Side-chain replacements in a minibinder against an anti-sigma factor antagonist

The target was an anti-sigma factor antagonist from Eubacterium, or possibly one domain of it.

Target sequence: MTITTTAKENTLYVALEGRIDTISGPQLERELSGAIDNIDTLILNLEKIDYVSSAGIRAMLSLHKKMAAKKGSMKLQNLNNSVLSVLKMTKLDSIFCVD

The site spanned several helices and adjoining loops. It combined nonpolar target residues, including Ile57, Val86, Met89 and Leu92, with polar and charged ones such as Arg19, Ser54, Lys65 and Lys91. The binder was a 94-residue miniprotein.

Starting sequence: MRIRINVDGEIQEVEADDTWSSGDAFVAALFLLAANGVVSEDTVDNIPQFGEDDSAEEVAEFHRRAGIDVEAEYDPSTNTVTYTWGNITVEVSN

In silico complex, binder last:
Amino acid sequence: MTITTTAKENTLYVALEGRIDTISGPQLERELSGAIDNIDTLILNLEKIDYVSSAGIRAMLSLHKKMAAKKGSMKLQNLNNSVLSVLKMTKLDSIFCVD
Amino acid sequence: MRIRINVDGEIQEVEADDTWSSGDAFVAALFLLAANGVVSEDTVDNIPQFGEDDSAEEVAEFHRRAGIDVEAEYDPSTNTVTYTWGNITVEVSN
Repeated sequence: MTITTTAKENTLYVALEGRIDTISGPQLERELSGAIDNIDTLILNLEKIDYVSSAGIRAMLSLHKKMAAKKGSMKLQNLNNSVLSVLKMTKLDSIFCVD
Repeated sequence: MRIRINVDGEIQEVEADDTWSSGDAFVAALFLLAANGVVSEDTVDNIPQFGEDDSAEEVAEFHRRAGIDVEAEYDPSTNTVTYTWGNITVEVSN
């Protein structure tokens, strides 16, 4: 999975490409854990994500909880229909603030 | 893939991505039940890591080690994996 980050003001924009699975989920958490220390808003662009496993959902939920603990926010953008259906099925689409 | 969730006789059915493992489907059911207040947030926090190649029994064992006392059963006649955790049953079929 390719991870590209851009910080602008208090927002971290993260573009993801590929799959968020048992390998890349933990990698996403590790790469972002320090990057979110000084930001108020985390935006994940999933336009180029084809697949999210339960490990991927867990990784995104972990990041969401870290942002919420510091009174920030996390948003998901540009989900394909397959990924969006999974989030809606689990009711996580309201938690992640999906655009 | 069809996921049938039974909580004390109340049944929900949802469809998930056909590329998911039955373990992924079970975890998705736990997320849904947590959103509905049936499963605790602490349970969700303790969901273990597992791989796409892990069998349903291996997934169940990882959950048991994490304090989620689930049993898994595979029925080849219906190609269905059933995860049972207390009053919760999750059936995963294609």

All structures and binding effects described here were inferred by computation rather than observed. Each mutant was made from the baseline, meaning the best design up to that point, and compared with it.

The first mutant combined D24S and F31Q in the binder's first helix. Asp24 had hydrogen-bonded to target Ser54, and Phe31 had rested against target Ile57, Thr90 and Leu92. The pair yielded a far looser predicted binder. No reliable bound structure emerged, so the loss of these polar and hydrophobic contacts was only a plausible cause.

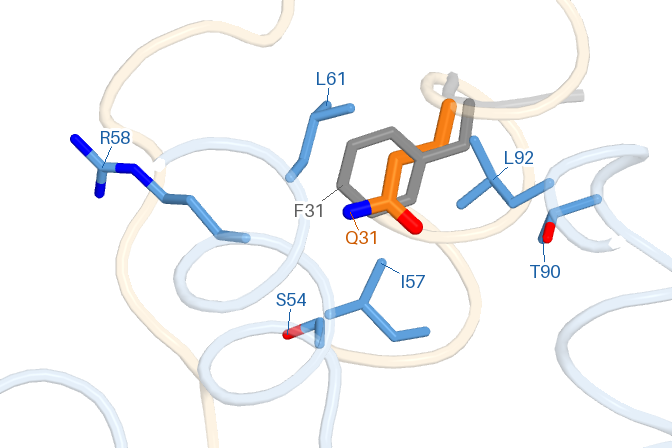
F31Q is overlaid on the starting pose near target Ile57, Thr90 and Leu92, with the old side chain gray, the new one orange and target residues blue. Throughout, dashed lines are the polar contacts of just the one model drawn; the text counts only contacts that most of the models share.

A34W and A35R altered the same helix, where Ala34 had no stable contact and Ala35 touched target Lys91. Predicted binding far surpassed that of the baseline, and both replacements were carried forward. Trp34 lay against target Leu61, Leu92 and Ile95. Arg35 ran along target Lys91, Leu92 and Ile95, hydrogen-bonding to Ser94 and the Lys91 backbone. The larger side chains probably covered surface that alanine could not reach, although their shares of the gain were not separated.

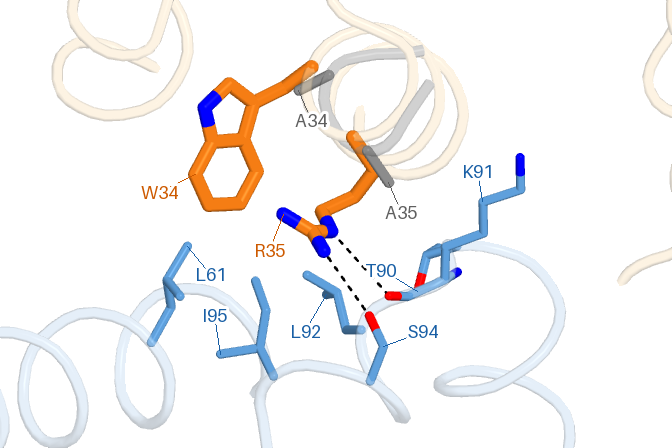
A34W and A35R are shown with target Leu61, Lys91, Leu92, Ser94 and Ile95.

F31Y added a hydroxyl to a ring that now contacted target Ile57, Arg58, Leu61, Thr90 and Leu92. Introducing it raised the computed affinity, and this mutant became the baseline. Tyr31 kept all those partners except Arg58 and formed no new hydrogen bond to the target, so the contacts did not explain the gain.

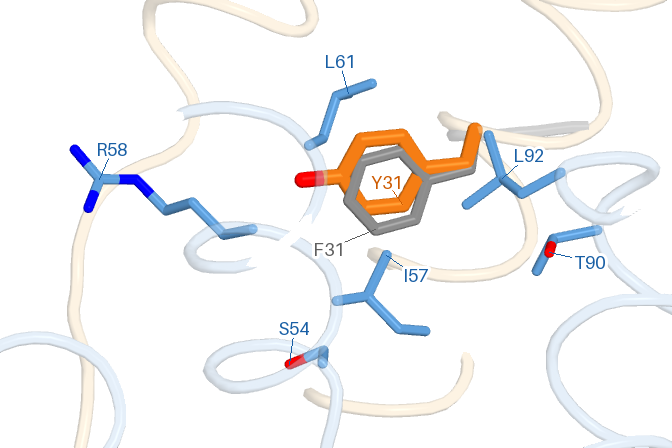
F31Y is shown among target Ile57, Arg58, Leu61, Thr90 and Leu92.

L32A shortened a first-helix residue that lay against target Thr90 and Lys91, while I47Q changed a loop residue that grazed target Arg58. The mutant was predicted to be much less able to bind. Ala32 reached only Thr90, Gln47 remained peripheral, and binder Glu52 lost its salt bridge to target Arg19. Reduced packing around Lys91 may have contributed.

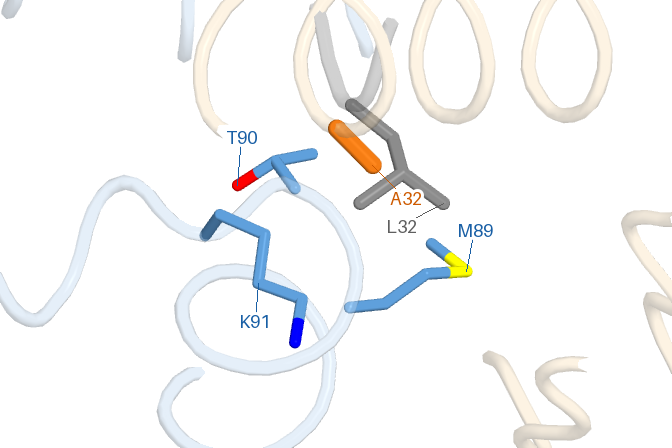
L32A is shown beside target Met89, Thr90 and Lys91.

R35M replaced the arginine bonded to target Lys91 and Ser94, and D45L replaced a second-helix aspartate paired with target Lys65. Together they yielded a much looser binder in the model. Met35 preserved the packing and Leu45 touched Lys65, but the hydrogen bonds and that salt bridge were gone, suggesting that nonpolar contact was an inadequate substitute.

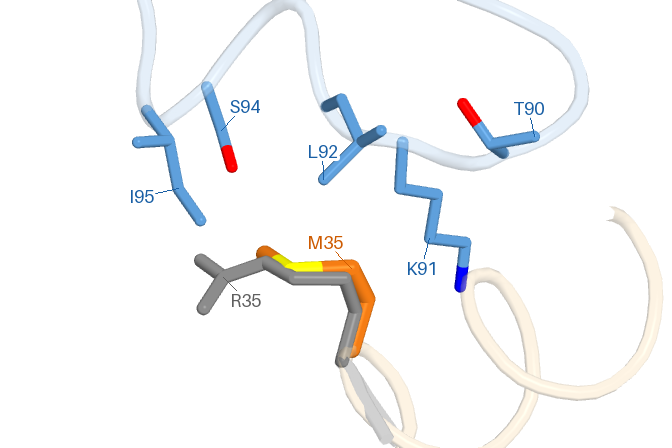
R35M is shown with target Lys91, Leu92, Ser94 and Ile95.

D17Y and L32Y were tested together. Loop residue Asp17 had hydrogen-bonded to target Ser82, and Leu32 had contacted target Thr90 and Lys91. Computed binding resembled that of the baseline, which was retained. Tyr17 met target Tyr51, Ser82 and Val86 and bonded to the Ser82 backbone, whereas Tyr32 touched only Lys91. A gain at one position may have offset a loss at the other.

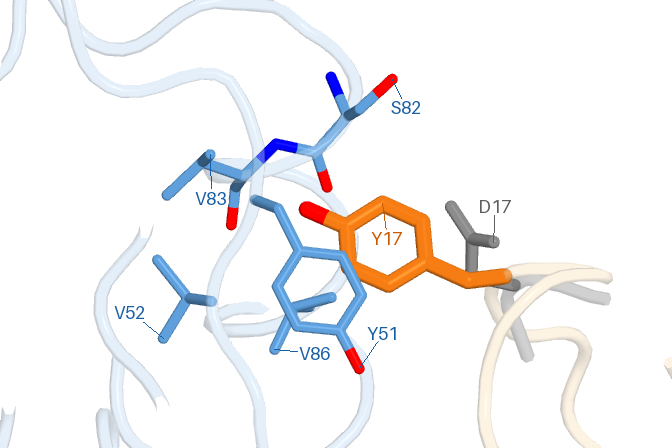
D17Y is shown near target Tyr51, Ser82 and Val86.

W20Y and G51E changed two loop positions. Trp20 had nestled against target Tyr51, Ile57 and Val86 and bonded to the Val52 backbone, while binder Gly51 had scarcely reached target Thr22. Introducing the pair lowered the predicted affinity. Tyr20 kept the hydrogen bond but lost Ile57, and Glu51 bonded to Thr22. The smaller ring or the loss of glycine's flexibility could have been responsible.

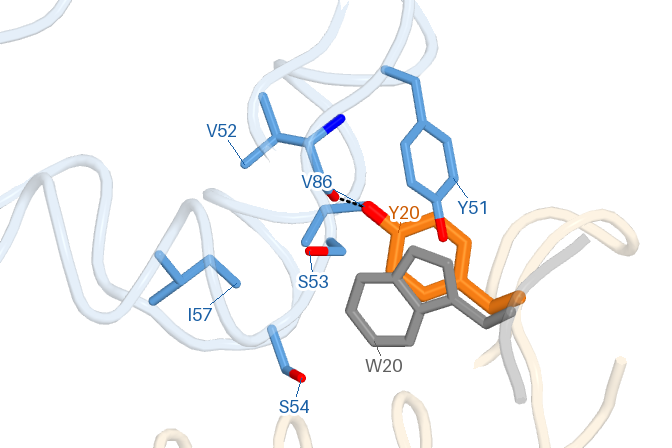
W20Y is shown with target Tyr51, Val52, Ile57 and Val86.

E15K reversed a charge on the second strand, at the fringe of target Met89, and F50E replaced a loop residue whose backbone bonded to target Thr22. The mutant was expected to be about as able to bind as the baseline and was not adopted. Lys15 stayed marginal, while Glu50 hydrogen-bonded to target Ser54 and the Ala55 backbone. Losses elsewhere, including the salt bridge to target Arg19, may have cancelled any benefit.

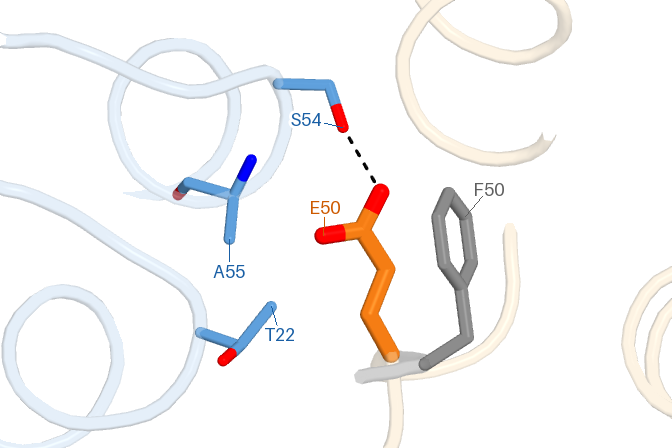
F50E is shown beside target Thr22, Ser54 and Ala55.

Q49Y, applied to a loop residue resting on target Arg58, yielded a predicted binder roughly equivalent to the baseline, so Gln49 was kept. Tyr49 contacted target Pro26, Ala55 and Arg58 and hydrogen-bonded to Glu29. It was unclear why these added contacts brought no advantage.

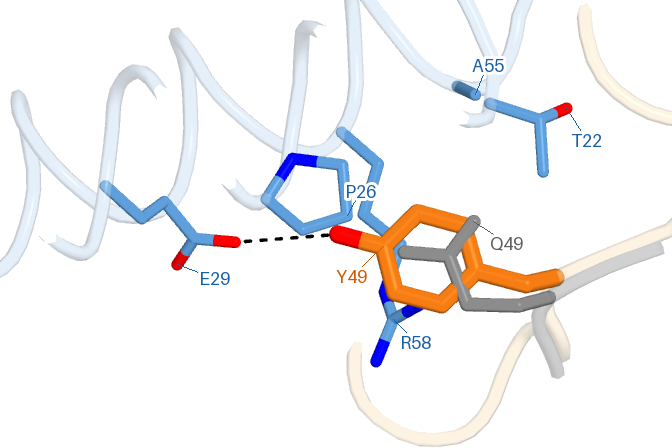
Q49Y is shown with target Pro26, Glu29, Ala55 and Arg58.

I47Y enlarged the loop residue that only brushed target Arg58. Modelled binding trailed that of the baseline. The Tyr47 backbone hydrogen-bonded to Arg58, so the contacts offered no evident cause, though a ring may have suited this loop less well than branched isoleucine.

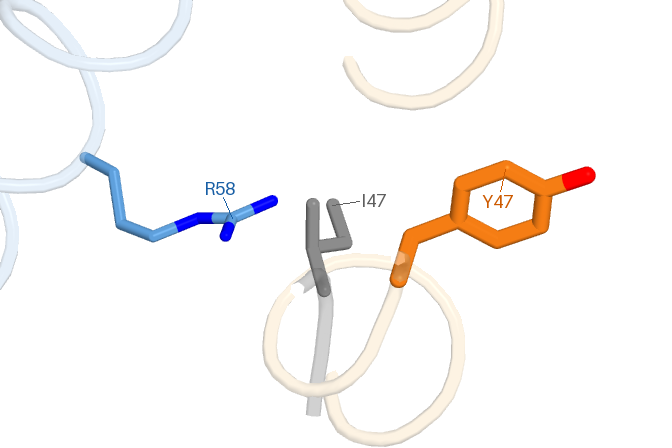
I47Y is shown next to target Arg58.

R35N put a short amide in place of the arginine that spanned target Lys91, Leu92, Ser94 and Ile95. Introducing it sharply lowered the computed affinity. Asn35 bonded to the backbone of target Thr90 and Lys91 but no longer reached Leu92, Ser94 or Ile95, and binder Asn36 lost its bond to Lys91. This single replacement suggested that hydrogen bonding was insufficient without arginine's reach or charge.

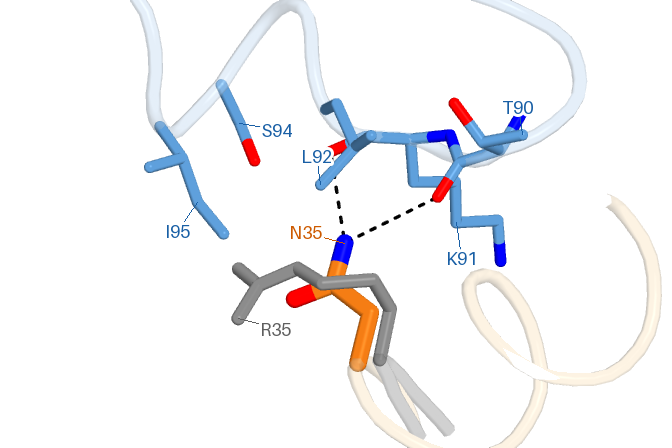
R35N is shown with target Thr90, Lys91, Leu92, Ser94 and Ile95.

W34V removed the ring covering target Leu61, Leu92 and Ile95, and E41Q neutralized a second-helix glutamate paired with target Lys65. The mutant was predicted to be far less able to bind. Neither new residue held a stable contact with the target, so both lost burial and lost charge pairing may have counted.

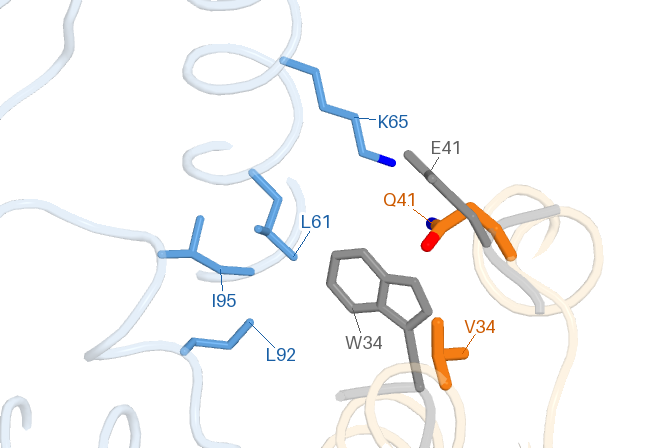
W34V and E41Q are shown with target Leu61, Lys65, Leu92 and Ile95.

D24E lengthened the aspartate bonded to both the side chain and backbone of target Ser54, and I47F changed the residue skirting target Arg58. The combination yielded a far looser predicted binder. Glu24 bonded to target Tyr51 instead of Ser54, and the Phe47 backbone bonded to Arg58. The Ser54 bonds probably required the shorter acid, although a ring at position 47 had also been unfavorable alone.

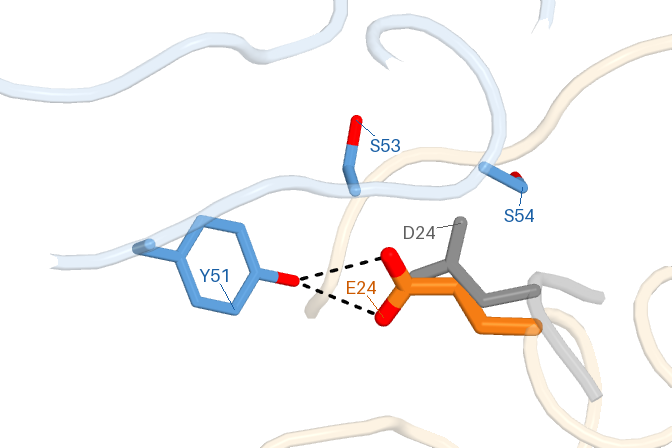
D24E is shown near target Tyr51, Ser53 and Ser54.

W34N and N36D altered the first helix, where Trp34 had covered target Leu61, Leu92 and Ile95 and Asn36 had hydrogen-bonded to target Lys91. Predicted binding fell far behind that of the baseline. Asp36 formed a salt bridge with Lys91, but Asn34 made no lasting contact. As with valine, uncovering the hydrophobic patch was a likely cost.

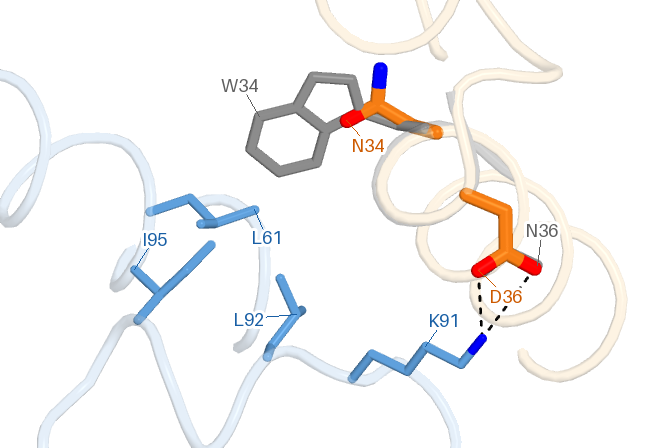
W34N and N36D are shown with target Leu61, Lys91, Leu92 and Ile95.

D17L and T19D changed the loop in which Asp17 bonded to target Ser82 and Thr19 lightly touched target Tyr51. Introducing them raised the predicted affinity, and both entered the baseline. Leu17 settled against target Tyr51, Ser82 and Val86, and Asp19 against Tyr51. Binder Ala28 gained contact with target Met89 as Ala16 lost it. Fuller packing around Tyr51 plausibly helped, but neither replacement was tested alone.

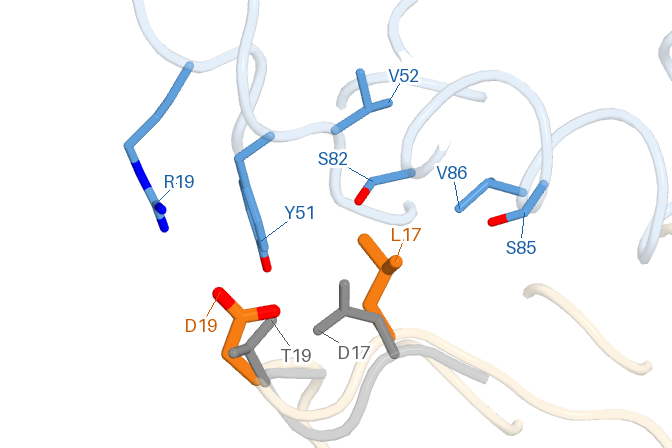
D17L and T19D are shown near target Tyr51, Ser82 and Val86.

R35D placed a short acid where arginine had bonded to target Lys91 and Ser94 and lain across Leu92 and Ile95. The model left this mutant much less able to bind. Asp35 merely touched Lys91, and binder Asn36 also lost its bond there. Aspartate was probably too short, and its side chain could not donate the same hydrogen bonds.

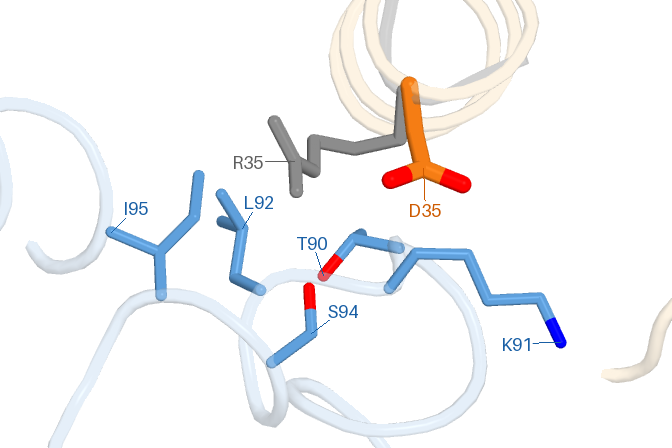
R35D is shown beside target Lys91, Leu92, Ser94 and Ile95.

R35L was paired with E52I, replacing the arginine bonded to target Lys91 and Ser94 and a loop glutamate that paired with target Arg19 close to Asp21. The pair yielded a much looser computed binder. Leu35 retained the packing without the hydrogen bonds, and Ile52 only grazed target Tyr51. Any relief of repulsion from Asp21 was apparently outweighed by the lost polar contacts.

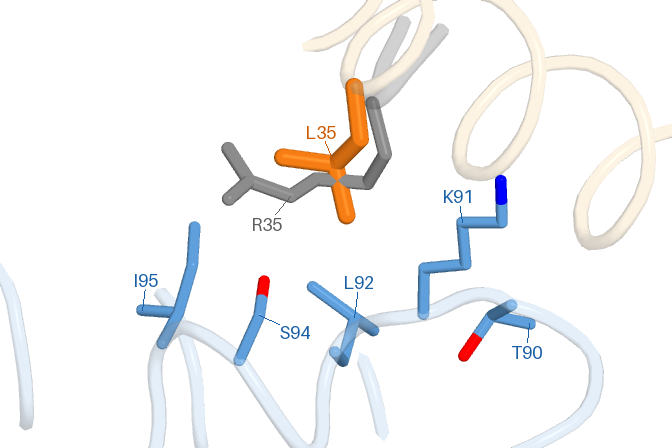
R35L is shown with target Lys91, Leu92, Ser94 and Ile95.

R35Y substituted an aromatic ring for the arginine lying along target Lys91, Leu92, Ser94 and Ile95. Predicted binding trailed that of the baseline by a wide margin. Tyr35 touched Lys91, Ser94 and Ile95 without hydrogen bonds, and binder Tyr31 and Trp34 both lost contact with Leu92. The rigid ring may have disturbed the seating of the helix.

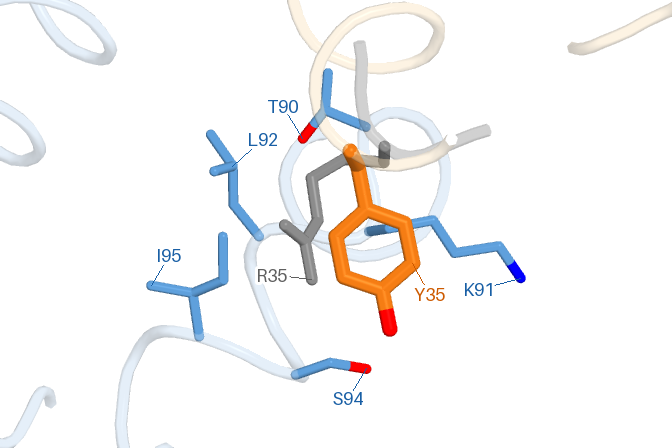
R35Y is shown near target Lys91, Leu92, Ser94 and Ile95.

A28Q was combined with R35L in the first helix. Ala28 had touched target Met89, and Arg35 had bonded to target Lys91 and Ser94. Introducing both greatly lowered the expected affinity. Gln28 contacted target Thr90 instead, and Leu35 kept only Ile95. The result matched the other losses of Arg35, leaving the effect of Gln28 uncertain.

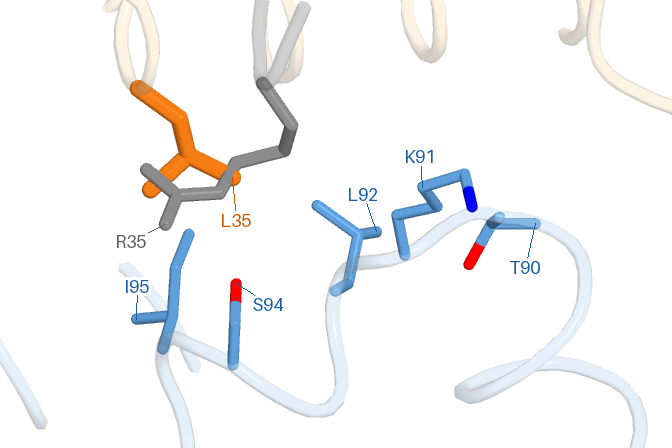
R35L is shown among target Thr90, Lys91, Leu92, Ser94 and Ile95.

The best design overall carried D17L, T19D, F31Y, A34W and A35R. Its interface was modelled with confidence, and it was predicted to bind far better than the starting design.

Final sequence: MRIRINVDGEIQEVEALDDWSSGDAFVAALYLLWRNGVVSEDTVDNIPQFGEDDSAEEVAEFHRRAGIDVEAEYDPSTNTVTYTWGNITVEVSN

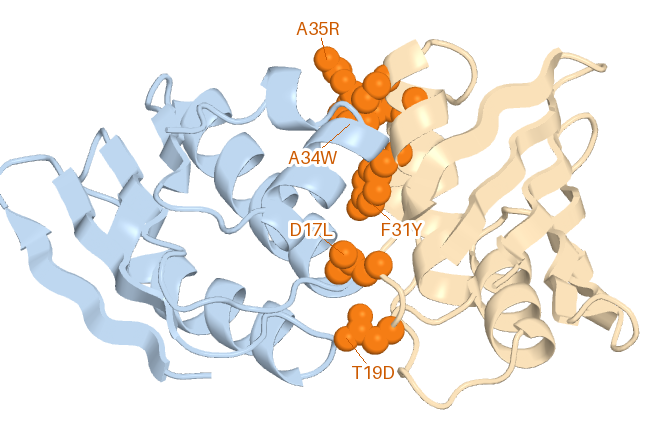
The final complex is shown with the target pale blue, the binder pale orange and the side chains that differ from the start as orange spheres.

Taken together, the predictions favored a first helix that covered the target's hydrophobic surface and hydrogen-bonded along its edge. Binder position 34 called for a large aromatic side chain, tryptophan, over target Leu61, Leu92 and Ile95, and position 31 favored tyrosine over phenylalanine. The clearest preference was for arginine at 35, which combined extended packing with bonds to target Ser94 and the Lys91 backbone. Paired replacements gave less direct support to binder Asp24 at target Ser54, Leu32 at target Thr90 and Lys91, and a loop bearing Leu17, Asp19 and Trp20 around target Tyr51. They were also consistent with keeping acids at binder positions 41, 45 and 52, opposite target Lys65 and Arg19.

The predictions disfavored short polar, nonpolar or aromatic substitutes for binder Arg35, small residues at 34 and aromatic rings at 47. Extra contacts from binder positions 49 and 50 brought no predicted gain in the mutants tested.